Designing a Minibinder Against a DUF1318 Protein

The surface this binder covers is mostly helical: a patch of aliphatic side chains bordered by arginines, glutamates and amides. It belongs to a DUF1318 domain-containing protein from Gammaproteobacteria.

Target: MNNTRKILTVLAFSFLLVPKTLATTLQEAKAEGIVGEQINGFVGLVVTSASAEILALIQGVNTQREQRYQEIANQNGITIEQVAAVAYERAVEATESGHYIQNASGEWIQK

Starting 65-residue binder: MEEEIEKEIKKLAKKLLKESKSPSGRAFIYAKAKKAKKGDKKELEKIKKQLKIYLQLFLDFEKEQ

A model of the two together, with the target as the first chain:
Amino acid sequence: MNNTRKILTVLAFSFLLVPKTLATTLQEAKAEGIVGEQINGFVGLVVTSASAEILALIQGVNTQREQRYQEIANQNGITIEQVAAVAYERAVEATESGHYIQNASGEWIQK
Amino acid sequence: MEEEIEKEIKKLAKKLLKESKSPSGRAFIYAKAKKAKKGDKKELEKIKKQLKIYLQLFLDFEKEQ
Repeated sequence: MNNTRKILTVLAFSFLLVPKTLATTLQEAKAEGIVGEQINGFVGLVVTSASAEILALIQGVNTQREQRYQEIANQNGITIEQVAAVAYERAVEATESGHYIQNASGEWIQK
Repeated sequence: MEEEIEKEIKKLAKKLLKESKSPSGRAFIYAKAKKAKKGDKKELEKIKKQLKIYLQLFLDFEKEQ
């Protein structure tokens, strides 16, 4: 048994021990079906409740988005809501298959 | 004036279609370009602004991934 096989075995075992609550990135939270793209251009909960870590992630993403939408709104002489509507279409484009988006009715659907 | 704005819209749409990979994003871009063929000056300016904003946001959502 060589050292290379031992290293691979340890790494595989370590992956099996990682708890599912380590969804700390936006992509990970989307993949777990916890978070999705809202019709209003901001990220929201797909589920009824989430950890403080997920809520902080959502707040951080939305704060950065709101700041950016406001900059674009000012530059173009339009409302933040008008920018956010365009941003929703771009966010849906960037959303991976199987991740959640809101349709026009406000229903959560998988892309 | 309307001809010039329509040319700008076509250029923006072409640029966006090089970057857009999803059917939904491409459908959005095509719909805006199609609508521009029938729009008056106000509608053309609105469409140009929407496509420009769509392009401005491209890198922001790439960073989030």

All structures and binding outcomes here are computed, not measured. Each step alters the template, the best design so far. Residues are the binder's unless assigned to the target.

Q: Lys11, in helix 1, has no steady target contact. What does Lys11Glu do?

A: Predicted affinity is higher, and this becomes the template. Glu11 makes no steady contact either, so the contacts leave the gain unexplained.

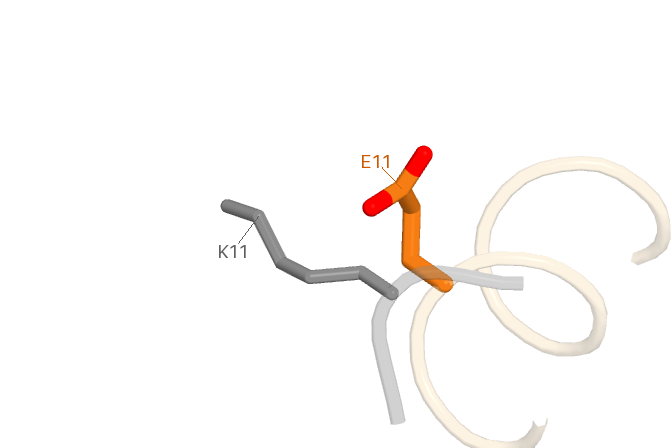
Lys11Glu, old side chain gray and new orange, with no target residue (blue elsewhere) near enough to draw. These views use one predicted model apiece and draw its polar contacts as dashes; the text goes by what most predictions agree on, which may be fewer bonds.

Q: Ser24, in helix 2, grazes target Val92 and Glu93. How does Ser24Leu fare?

A: Predicted binding is much weaker. Leucine rests against target Val92, while Lys21 loses its backbone hydrogen bond to target Glu93. The added bulk may shift the neighboring loop in this template.

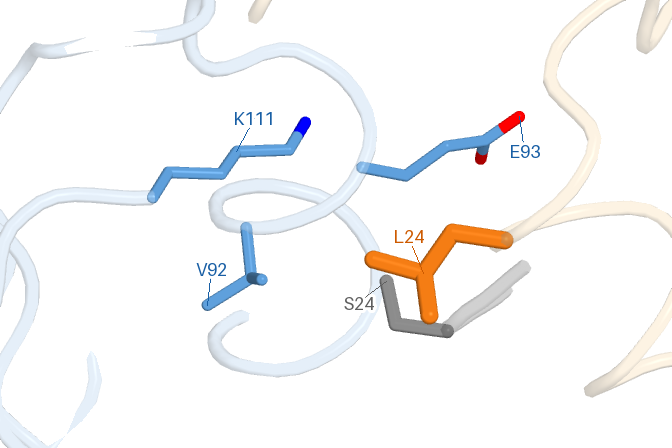
Ser24Leu beside target Val92, Glu93 and Lys111.

Q: In helix 3, Glu62 pairs with target Arg90. Glu64 pairs with target Arg65, touches target Leu26 and lies near target Glu37. What about Glu62Lys with Glu64Asn?

A: The pair is expected to hurt greatly. Both salt bridges disappear, which probably costs more than any repulsion relieved near target Glu37.

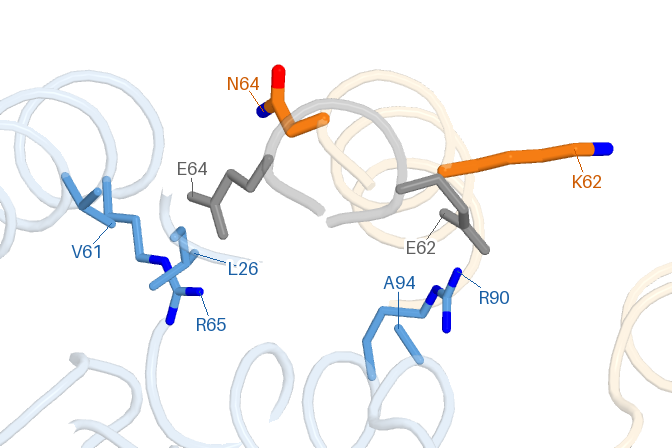
Glu62Lys and Glu64Asn with target Leu26, Arg65 and Arg90.

Q: Also in helix 3, Ile53 contacts target Ile72, Val83 and Val86, and Phe61 contacts target Arg65, Ala87, Arg90 and Ala91. What follows from Ile53Trp with Phe61Tyr?

A: Predicted affinity is far lower. Trp53 loses target Val83, while Tyr61 lies against target Ala91 and Ala94 and hydrogen-bonds to target Lys30. Either larger side chain may fit poorly.

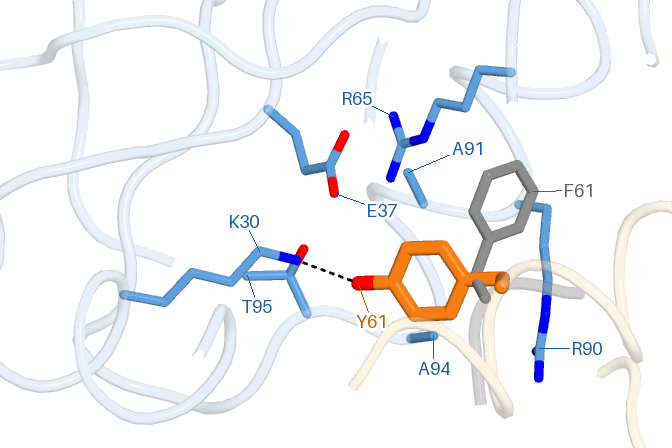
Phe61Tyr among target Lys30, Arg65, Arg90, Ala91 and Ala94.

Q: Glu64 meets target Leu26 and Arg65. What does Glu64Gly do alone?

A: It is predicted to be deleterious. Glycine only brushes target Leu26 and Gln27, and the salt bridges from positions 64 and 62 both go. Lost charge and a looser helix are plausible causes.

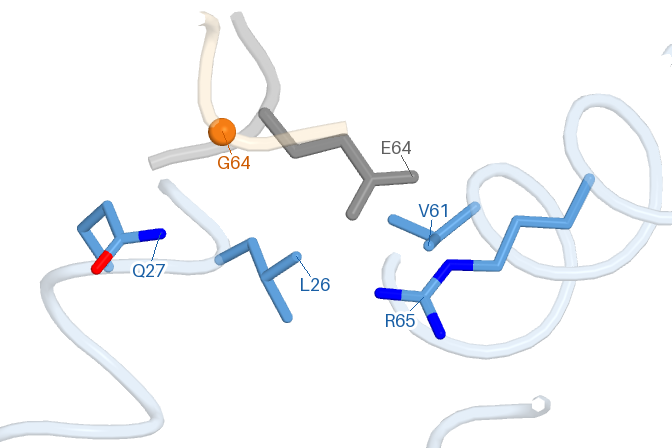
Glu64Gly near target Leu26, Gln27 and Arg65.

Q: Loop residue Ser20 hydrogen-bonds to target Glu93, and Lys49, in helix 3, to the backbone of target Asn76. What about Ser20Arg with Lys49Ser?

A: They are predicted to destabilize the complex severely. Arg20 bridges to target Glu93 but approaches target Arg90, and Ser49 lacks the lysine's bond. Repulsion, shorter reach or both may be responsible.

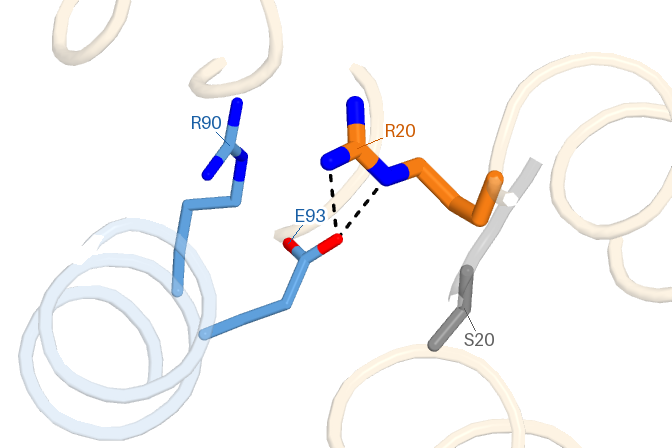
Ser20Arg beside target Arg90 and Glu93.

Q: Phe28, in helix 2, lies against target Glu89, and terminal Gln65 skims target Gln27 and Ala94. How do Phe28Asn and Gln65Ser fare together?

A: Predicted binding is weaker. Target Glu89 gains a hydrogen bond from Asn28 and a salt bridge from Lys32, while Ser65 grazes target Thr25 and Leu26. The new polar contacts apparently fail to repay what the pair removes.

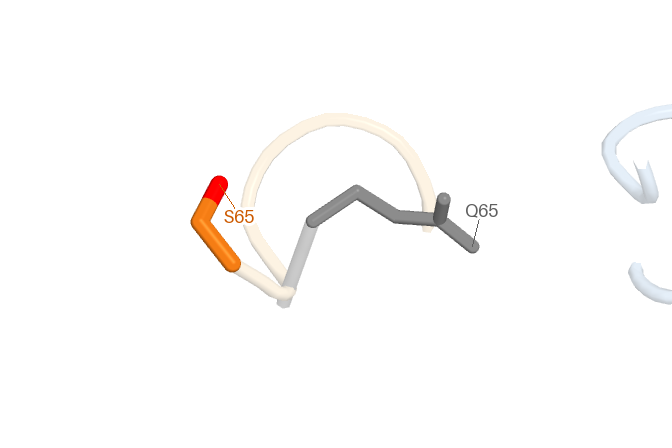
Gln65Ser, with the old binder overlaid on the new pose and no target residue near enough to draw.

Q: The loop backbone at Lys21 bonds to target Glu93, and Glu62 pairs with target Arg90. What happens with Lys21Leu and Glu62Lys?

A: Predicted affinity is much lower. The salt bridge goes. Target Glu93 touches Leu21 and bonds to Ser22, but loses its bonds to positions 20, 21 and 54. Either disruption could matter.

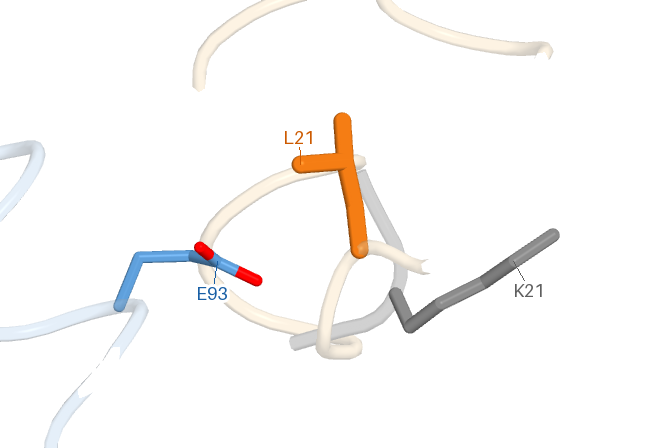
Lys21Leu next to target Glu93.

Q: Ser22, in the same loop, rests against target Glu93. What does Ser22Arg do?

A: It is expected to hurt badly. Arg22 bridges to target Glu93, but Ser20, Lys21 and Tyr54 lose their hydrogen bonds to it. That trade, plus repulsion from nearby target Arg90, probably outweighs the new ion pair.

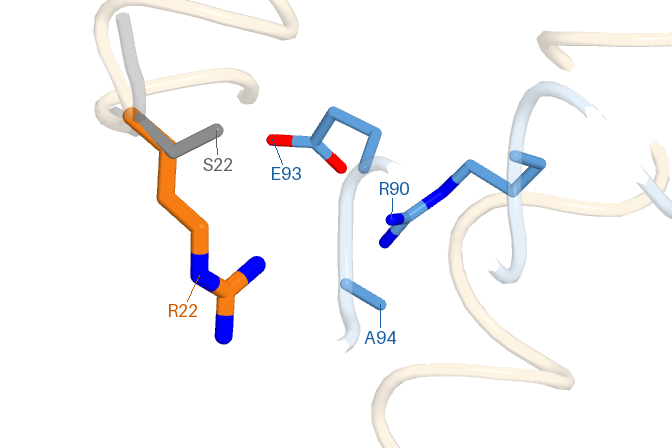
Ser22Arg with target Arg90, Glu93 and Ala94, the old binder overlaid on the new pose.

Q: Phe58, in helix 3, meets target Arg90 through packing and a backbone hydrogen bond, alongside the Glu62 salt bridge. What about Phe58Glu with Glu62Lys?

A: The combination is predicted to be deleterious. Glu58 takes over the bridge, and Lys62 has no steady contact. Moving the acid one helical turn seems not to replace the original arrangement.

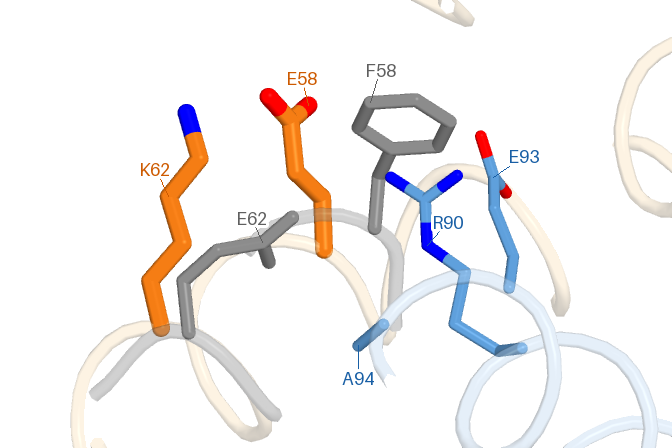
Phe58Glu and Glu62Lys with target Arg90, Glu93 and Ala94.

Q: With Phe58 against target Arg90 and Glu64 paired with target Arg65, what do Phe58Arg and Glu64Ser do?

A: Predicted binding is far weaker. Arg58 still lies against target Arg90, but positions 62 and 64 lose their salt bridges. A more positive helix probably suits these target arginines poorly.

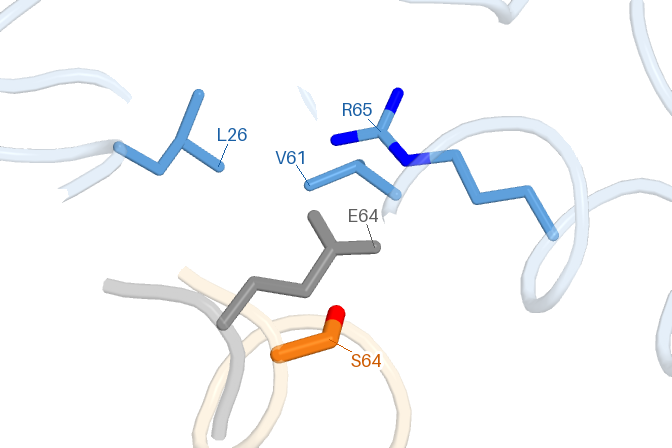
Glu64Ser near target Leu26, Val61 and Arg65.

Q: What if the ring against target Arg90 is replaced alone, by Phe58Gln?

A: This is predicted to be strongly deleterious. Glutamine keeps touching the arginine, but the backbone bond and the Glu62 bridge vanish. Phenylalanine may help hold this region in register.

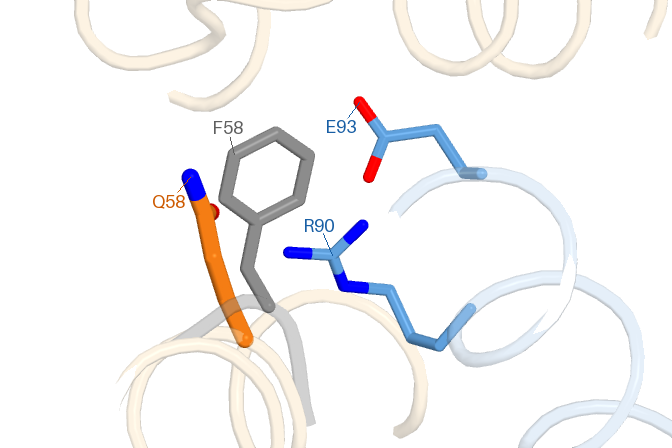
Phe58Gln beside target Arg90 and Glu93.

Q: Gln65 only skims target Gln27 and Ala94. How does Gln65Ser fare by itself?

A: Predicted affinity is lower. Ser65 brushes target Thr25, Leu26 and Gln27, contacts too faint to explain the drop. The earlier paired loss therefore cannot be pinned on Phe28Asn.

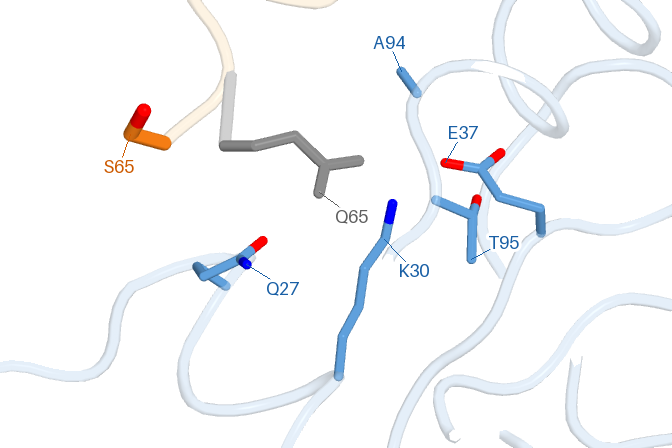
Gln65Ser with target Gln27, Lys30 and Ala94.

Q: Tyr54, in helix 3, covers target Val86, Glu89 and Arg90 and hydrogen-bonds to target Glu93. What does Tyr54Lys do?

A: It is predicted to destabilize the complex greatly. Lysine bridges to target Glu93 but retains packing only with target Val86. An ion pair seems a poor exchange for the broad ring.

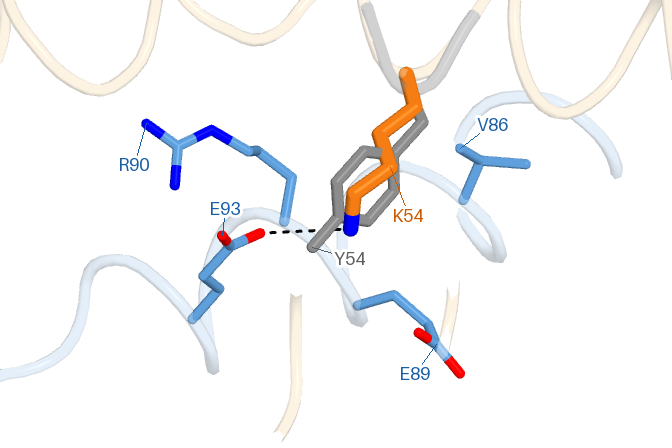
Tyr54Lys among target Val86, Glu89, Arg90 and Glu93.

Q: Ser24 grazes target Val92 and Glu93, and Ile53 sits on target Ile72, Val83 and Val86. What about Ser24Leu with Ile53Val?

A: Predicted binding is stronger, and both enter the template. Val53 keeps all three hydrophobic partners, while Leu24 just brushes target Val92 and Lys111. Since Ser24Leu alone is expected to hurt, valine makes the difference here, perhaps by letting the helix settle better, though it is untested without Leu24. The Lys21 backbone bond and Phe58's packing against target Arg90 both go, so neither appears essential.

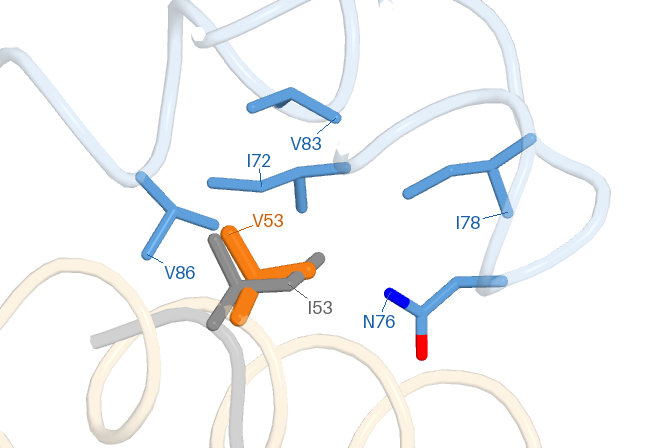
Ile53Val with target Ile72, Val83 and Val86.

Q: In helix 3, Lys46 has no steady contact, and Phe58 now makes only its backbone bond to target Arg90. What do Lys46Glu and Phe58Tyr do?

A: Predicted affinity is much lower. Glu46 stays unengaged, and Tyr58 leans on the arginine without the backbone bond. The hydroxyl may disturb the fit, but the charge reversal could also contribute.

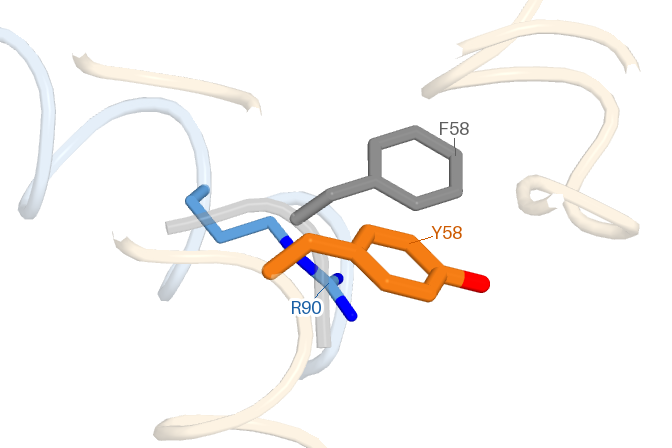
Phe58Tyr beside target Arg90.

The best design carries Lys11Glu, Ser24Leu and Ile53Val, and its predicted binding is far stronger than the starting binder's.

Final binder: MEEEIEKEIKELAKKLLKESKSPLGRAFIYAKAKKAKKGDKKELEKIKKQLKVYLQLFLDFEKEQ

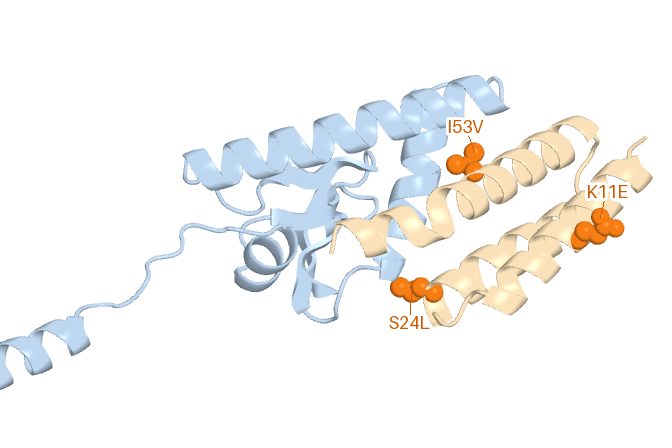
The final complex, target pale blue and binder pale orange, with substituted side chains as orange spheres.

The predictions favor an interface carried by helix 3. They suggest a compact hydrophobic residue at 53 (valine, alongside Leu24), tyrosine at 54 and phenylalanine at 58, with Leu57 and Phe61 covering the surface around target Tyr69 and Ala87. Glutamates at 62 and 64 suit target Arg90 and Arg65, and small serines at 20 and 22 suit target Glu93. Away from the interface, glutamate is favored at 11. The modelled results argue against positive charge near target Arg90, stripping acids from the helix end, shortening Gln65 to serine, and enlarging 53 and 61 together.